Student: What surface does the binder cover? The target is a bacterial protein annotated as a putative ATP-dependent zinc protease domain-containing protein, and the binder is a nanobody, numbered sequentially along its chain.

Target: MSWRLLLLLSILLGSSQAQAVPNSPSPCQEKIIIQAVEPVVLLGKPQVKILARIDTGATLSSIDADLAQRLGFKTPIRQTTVRNAHGISHRQVVKIPFLIKGLKREAEFTLAERSQLDYEVLLGRTSLKGFLVDPGSVSQP

Starting nanobody: QVQLQESGGGLVQPGGSLRLSCAASGSTSGISIMGWYRQPPGKQREWVATISYGLIAKYADSVKGRFAISRDNAKNTVYLQMNDLKPEDTAVYYCNAKRLDRESWGQGTQVTVSS

A model of the two together, with the target as the first chain:
């Protein structure tokens, strides 16, 4: 009658301590989820809807230089150095206003040769603040 | 896995016109660039035209002013209107689609321009 009661008491004590922890997760604020590819509207002249690659491995966003020029994004605000698999390059930087998920943003974009790449626009981390990124899907807006 | 189906090739006299179509199926969301390449007899495949999701078209110099690329995003279909065809336009024409870091190619459609 004695030793089985001691085992039950130790299990109950472990369980009650585990349940006493949670003060209050506040309700999480809902954050907008974006996918590996997202439609964006570049707010140039003219405005253009394009598919952007979402790249959490890149710091800065980039855009095809010819596309930027066609849309009127031609005034560099600075030059920067970009390291990639092909080495180091120096690129001009422009500011570009755009819509993503209905939200208006403005970010700095490096001008790059992207005509041979799958996506003319890449959004890096500086353009992604406030979003949750789901890298596993392409086709779910 | 994007599948591409070309149509519209054939035999035409110099100065004639043809319209090529290419319908994409399968995992078509996220296709940013669609385009046309061609392989003339005994030569390497060469770029002809591309069009972005935003309908911005680019052309090889040899076809500017004669060819027009267009795209219907709702149908996942790209078109190539070929006008003022010349014997040097004779080739197998391939549809191409770029999605993420991958390319998909059609099987090709023969265009022959011969008097």
């Amino acid at each position: 009658m004695s030793w089985r009661l001691l085992l039950l008491l130790s299990i109950l004590l472990g369980s009650s301590q585990a349940q006493a922890v949670p003060n209050s997760p506040s309700p999480c604020q809902e954050k907008i989820i974006i996918q590996a590819v997202e439609p964006v509207v570049l707010l140039g002249k003219p405005q253009v809807k394009i598919l952007a690659r979402i790249d959490t491995g890149a710091t800065l966003s980039s855009i095809d230089a010819d596309l930027a020029q066609r849309l009127g994004f031609k005034t560099p605000i600075r030059q920067t150095t970009v390291r990639n698999a092909h080495g180091i390059s120096h690129r001009q930087v422009v500011k570009i206003p755009f819509l993503i998920k209905g939200l208006k943003r403005e970010a700095e974009f490096t001008l790059a040769e992207r005509s041979q790449l799958d996506y003319e626009v890449l959004l890096g981390r500086t353009s992604l603040k406030g979003f949750l990124v789901d890298p596993g899907s392409v086709s779910q807006p | 896995q994007v599948q591409l189906q070309e149509s519209g090739g054939g035999l035409v006299q110099p100065g004639g016109s043809l319209r090529l179509s290419c319908a994409a199926s399968g995992s078509t969301s996220g296709i940013s660039i669609m385009g046309w390449y061609r392989q003339p007899p005994g030569k390497q495949r060469e770029w002809v035209a591309t069009i972005s999701y935003g309908l911005i078209a680019k052309y090889a110099d040899s076809v500017k002013g004669r060819f027009a690329i267009s795209r219907d995003n709702a149908k996942n279909t790209v078109y190539l209107q070929m006008n003022d065809l010349k014997p040097e336009d004779t080739a197998v024409y391939y549809c191409n689609a770029k999605r993420l870091d991958r390319e998909s190619w059609g099987q090709g459609t023969q265009v022959t321009v011969s008097s």

Tutor: It covers target strands carrying V37, residues V48 to R53, and D64; a helix with D66, L67 and R70; a loop from E113 to E120; and the tail around V138. Each structure and binding effect I describe is predicted by computation, not measured. Every trial mutates the incumbent, the best nanobody so far.

Student: The first mutation is I56F, in CDR2, where isoleucine rests against the target's L67 and R70. What happens?

Tutor: Predicted binding is much stronger, so this becomes the incumbent. Phenylalanine keeps both contacts and reaches target V48, probably covering this largely hydrophobic patch more fully.

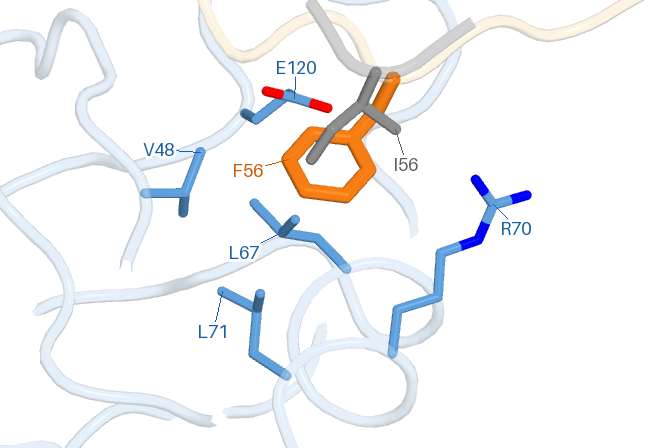
I56F beside target V48, L67 and R70, with the old side chain gray, the new one orange and target residues blue. In every panel, a dashed line is a polar contact in that particular model; the text goes by what most predictions agree on, which may be fewer bonds.

Student: F56Y adds a hydroxyl to the ring touching target V48, L67 and R70.

Tutor: That is predicted to be deleterious, and phenylalanine stays. Tyrosine loses V48, perhaps because its polar tip fits poorly at the hydrophobic end of the patch.

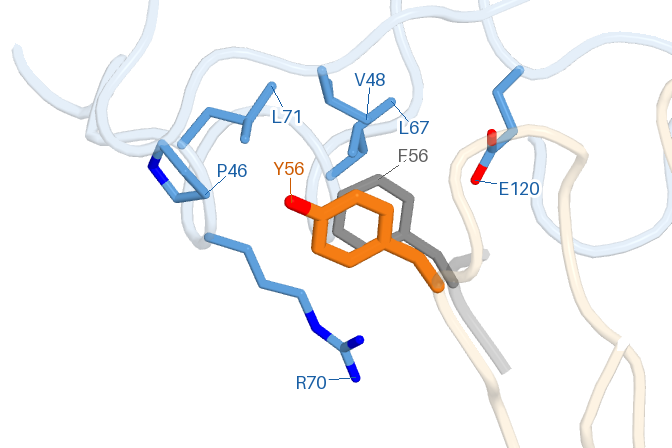
F56Y near target V48, L67 and R70.

Student: What about L100Y in CDR3? The leucine touches target V37, and its backbone hydrogen-bonds to Y119.

Tutor: Predicted binding is weaker, so we keep leucine. Tyrosine retains those interactions and adds contact with target A36, R53 and Y119. The ring may crowd the site; more contact need not mean a better fit.

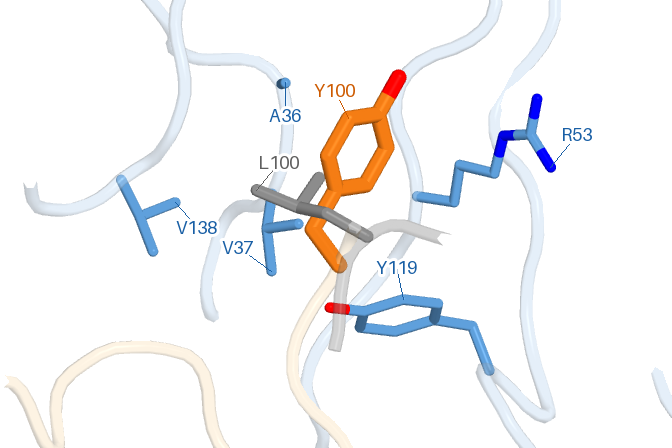
L100Y among target A36, V37, R53 and Y119.

Student: K58R changes a CDR2 lysine that forms a salt bridge with target D64 and lies against S115.

Tutor: It is predicted to be neutral and isn't adopted. Arginine adds a bridge to target D66 but approaches the positive R70, so attraction and repulsion may cancel.

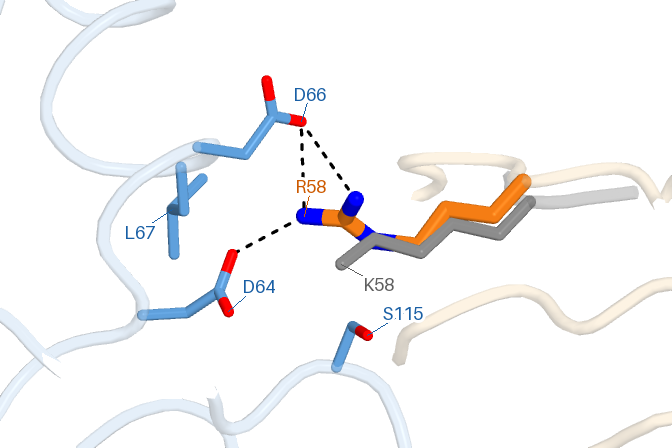
K58R with target D64, D66 and S115.

Student: And K98Y, where the CDR3 lysine leans on target D118?

Tutor: Predicted binding is far weaker, and lysine stays. No reliable bound arrangement emerges, so I can only suggest that a flexible, positive chain suits this acidic neighbor better than a rigid ring.

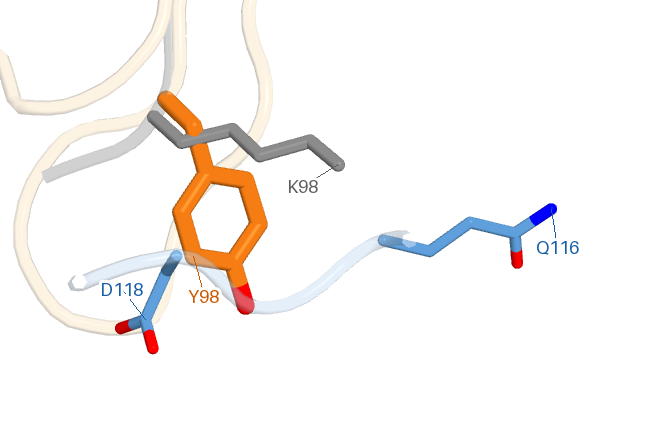
K98Y near target Q116 and D118.

Student: S52G removes a CDR2 side chain that touches and hydrogen-bonds to target E120.

Tutor: The mutation is predicted to be beneficial and joins the incumbent. Glycine only grazes E120, but binder I33 now contacts target Y119 and E120, and binder Y37 hydrogen-bonds to Q116. The freed space may let the target loop settle closer.

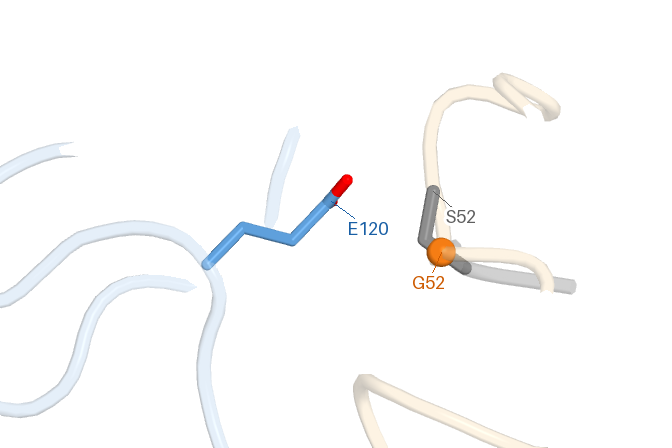
S52G beside target E120.

Student: How does K58R fare in this background, where lysine bridges to target E113 and touches D66 and S115?

Tutor: Predicted binding is about the same, so lysine remains. Arginine bridges to target D64 and D66 instead, while binder K98 loses a hydrogen bond to the Q116 backbone. Either positive residue seems to suit this acidic cluster.

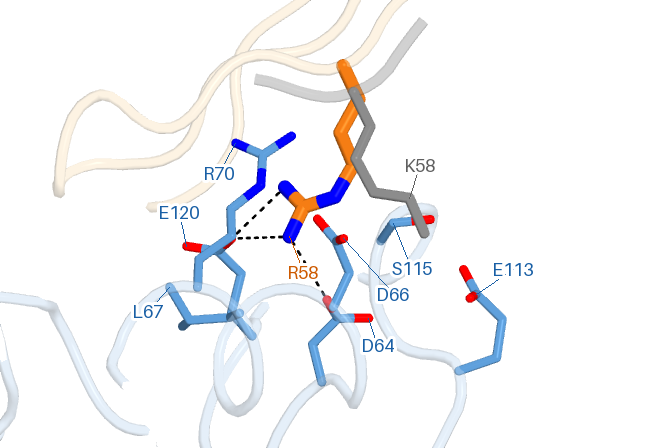
K58R among target D64, D66, E113 and S115.

Student: F56I restores the original residue. Phenylalanine currently contacts target V48, L67, R70 and L71.

Tutor: The reversal is predicted to be deleterious and is dropped. Isoleucine reaches only L67 and R70, supporting the idea that phenylalanine covers the patch better.

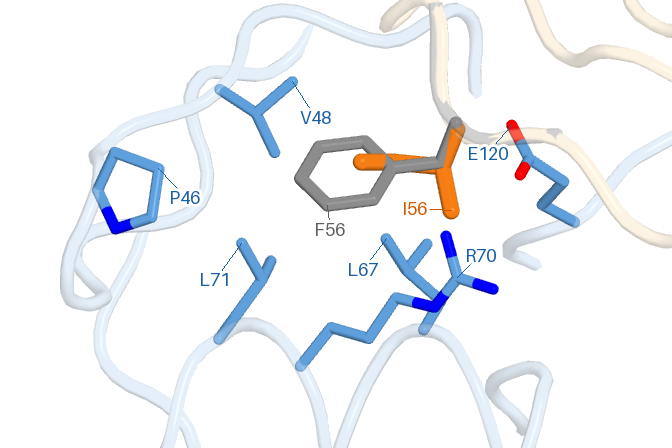
F56I against target V48, L67, R70 and L71.

Student: G52Q puts glutamine where glycine hardly meets target E120.

Tutor: Predicted binding is much weaker; glycine stays. Glutamine hydrogen-bonds to E120 and touches target I50, but the nanobody shifts, and its G30 and S32 lose their contacts with Y119. The added bulk probably displaces CDR1.

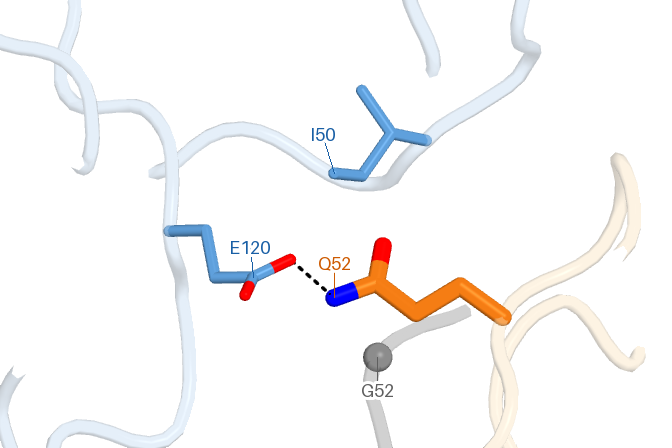
G52Q with target I50 and E120.

Student: What does F56H do, replacing the phenyl ring against target V48, L67, R70 and L71?

Tutor: It is predicted to be beneficial, giving a new incumbent. Histidine gives up V48 and L71, and a few contacts elsewhere go too, but it keeps L67 and R70 and hydrogen-bonds to target D66. A compact polar ring may suit the patch's charged edge, forming a bond that tyrosine does not.

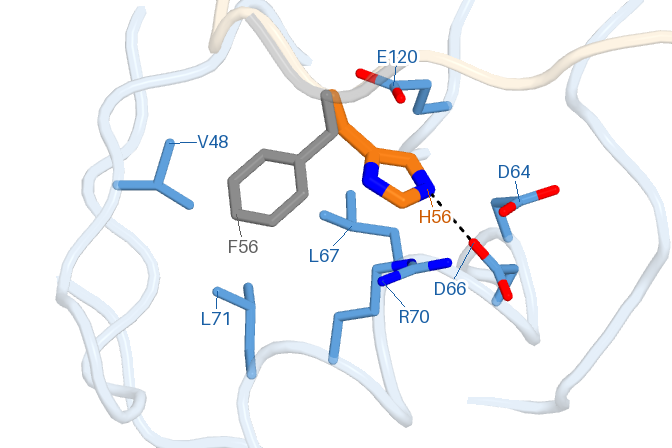
F56H near target D66, L67 and R70.

Student: L100W replaces the leucine that touches target A36 and V37 and bonds through its backbone to Y119.

Tutor: Here predicted binding is far weaker, and leucine is retained. Tryptophan spreads onto target R53, Y119 and V138, while binder D101 loses its bridge to R53 and binder Y37 its bond to Q116. As with tyrosine, crowding is plausible.

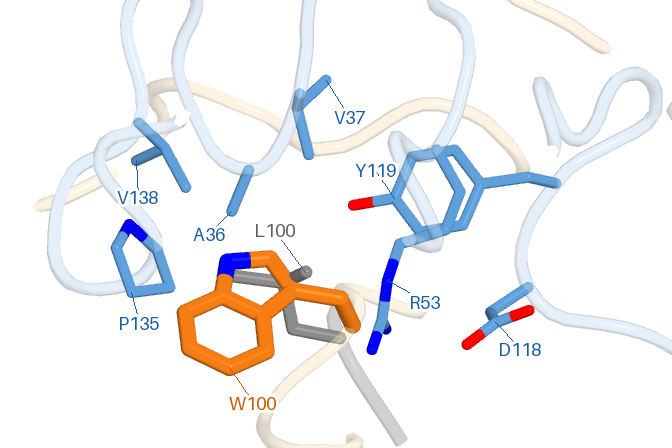
L100W among target A36, V37, R53, Y119 and V138.

Student: Y53R changes the CDR2 tyrosine lying on target I50, L51 and P141.

Tutor: That is predicted to be strongly deleterious, so it is set aside. The complex cannot be modelled with confidence, leaving the cause uncertain, but a charged group is likely a poor match for those nonpolar residues.

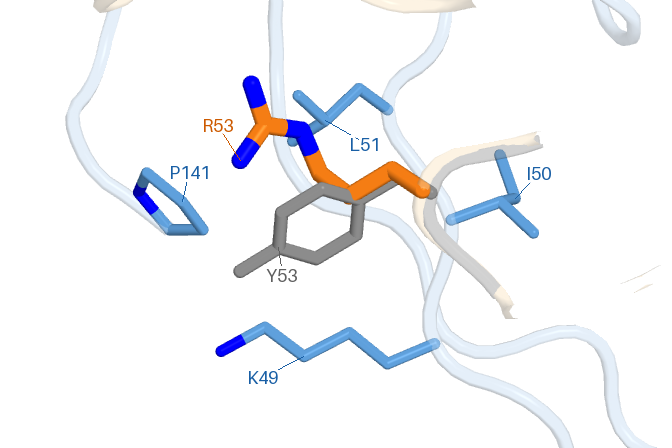
Y53R laid onto the incumbent's pose, near target I50, L51 and P141.

Student: How about G52R, at the glycine that just brushes target E120?

Tutor: Predicted binding is weaker, so glycine is kept. Arginine forms a salt bridge with E120 and hydrogen bonds to the target loop's backbone, yet the nanobody moves and its I33 loses S115, D118 and Y119. Those new bonds may only partly repay the cost of bulk.

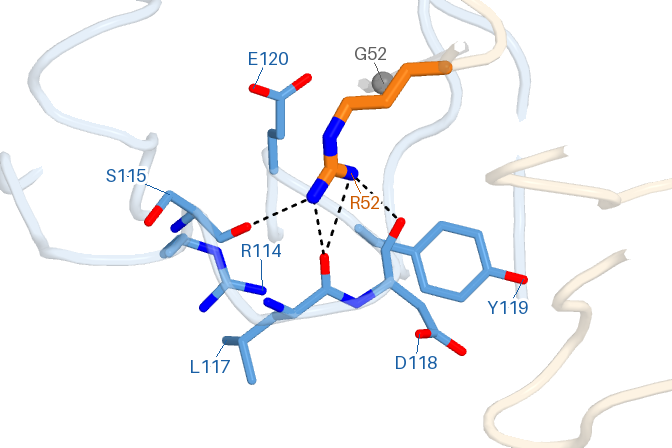
G52R beside target S115, L117, D118 and E120.

Student: S32G trims a CDR1 serine that sits against target Y119.

Tutor: Predicted binding is stronger, and the mutation is carried forward. Glycine itself makes little contact, but neighboring binder I33 gains a backbone-to-backbone hydrogen bond with target D118. Extra room or flexibility probably lets the loops pair.

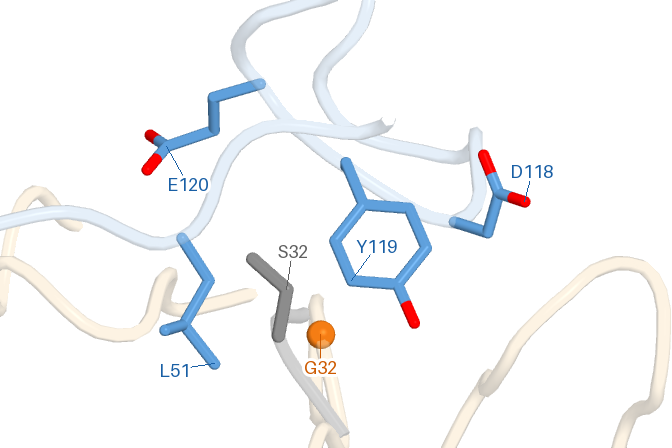
S32G next to target D118 and Y119.

Student: G32L installs leucine where that glycine skims target D118 and Y119.

Tutor: This is predicted to be deleterious, leaving the incumbent unchanged. Leucine reaches target V37 and L51, but the backbone bonds from binder G30 to Y119 and I33 to D118 disappear. A side chain here seems to hinder close pairing.

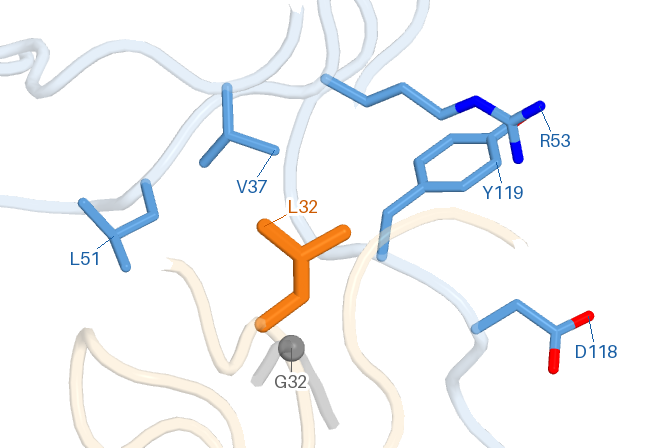
G32L among target V37, L51, D118 and Y119.

Student: Y53G removes the ring that covers target K49, I50, L51 and P141.

Tutor: Predicted binding is weaker, and tyrosine stays. Glycine loses all that packing, and binder H56 loses its bond to D66. Together with the arginine result, this suggests the site wants a broad, uncharged surface.

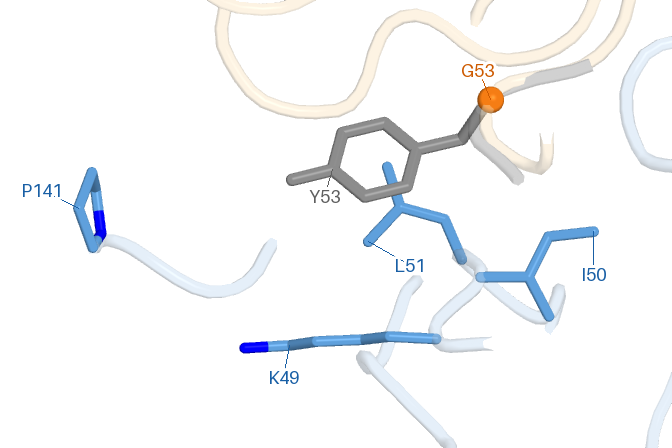
Y53G over target K49, I50, L51 and P141.

Student: L100A shortens the leucine, which now contacts target A36, V37 and V138, with its backbone bonded to Y119.

Tutor: The change is predicted to be neutral and isn't taken up. Alanine loses the packing but keeps the backbone bond, so leucine's side chain apparently contributes little.

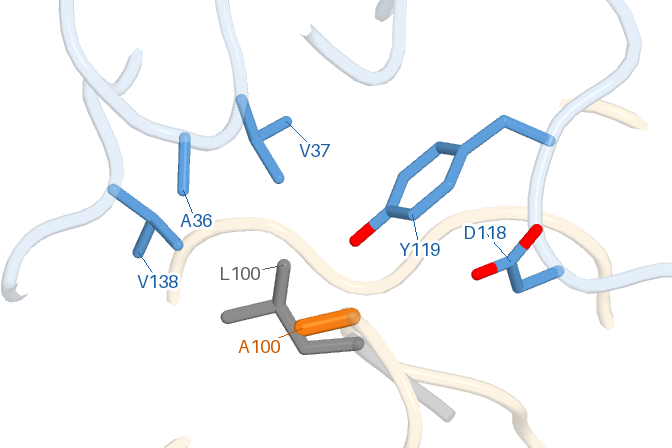
L100A near target A36, V37, Y119 and V138.

Student: And D101G? This CDR3 aspartate bridges to target R53 and bonds through its backbone to D118, whose negative charge is close by.

Tutor: Predicted binding is essentially unchanged, so aspartate remains. Only the backbone bond survives; losing the attraction to R53 may be offset by relieving the repulsion from D118.

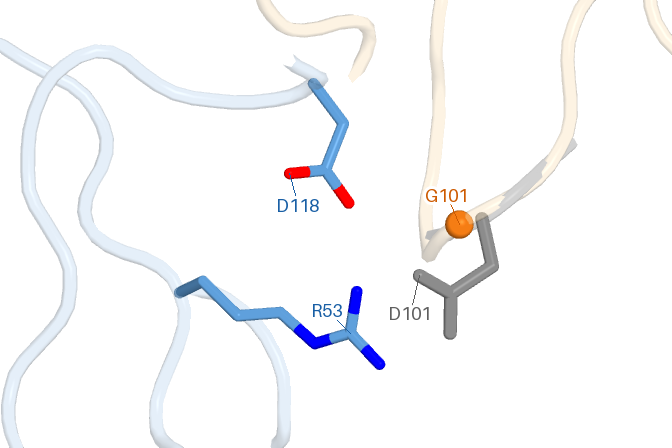
D101G with target R53 and D118.

Student: Which design is best overall?

Tutor: The one carrying S32G, S52G and I56H, whose predicted binding is much stronger than the starting nanobody's, with a confidently modelled interface.

Its sequence: QVQLQESGGGLVQPGGSLRLSCAASGSTSGIGIMGWYRQPPGKQREWVATIGYGLHAKYADSVKGRFAISRDNAKNTVYLQMNDLKPEDTAVYYCNAKRLDRESWGQGTQVTVSS

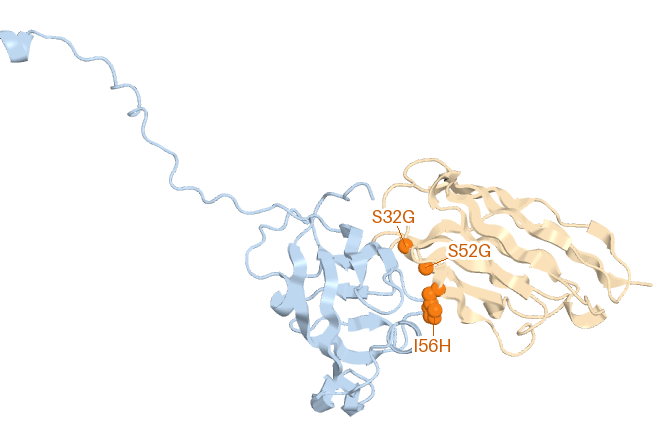
The final complex, with the target pale blue, the binder pale orange and side chains that differ from the start as orange spheres.

Student: So what does this target want from a binder?

Tutor: The predictions favor a close approach to the target's S115 to E120 loop, with glycine at binder positions 32 and 52, backbone bonds from G30 and I33, and packing by I33. They favor tyrosine at binder 53 over target K49 to L51 and P141. At 56, beside target D66, L67 and R70, they prefer histidine, then phenylalanine, to isoleucine or tyrosine. Lysine or arginine suits 58, facing the acidic cluster, and lysine suits 98, beside target D118. Position 100 accepts leucine or alanine, and the aspartate at 101 looks dispensable.

They disfavor bulk at binder 32 and 52, arginine or glycine at 53, tyrosine at 98 and large aromatic rings at 100, even where the larger residue makes new contacts.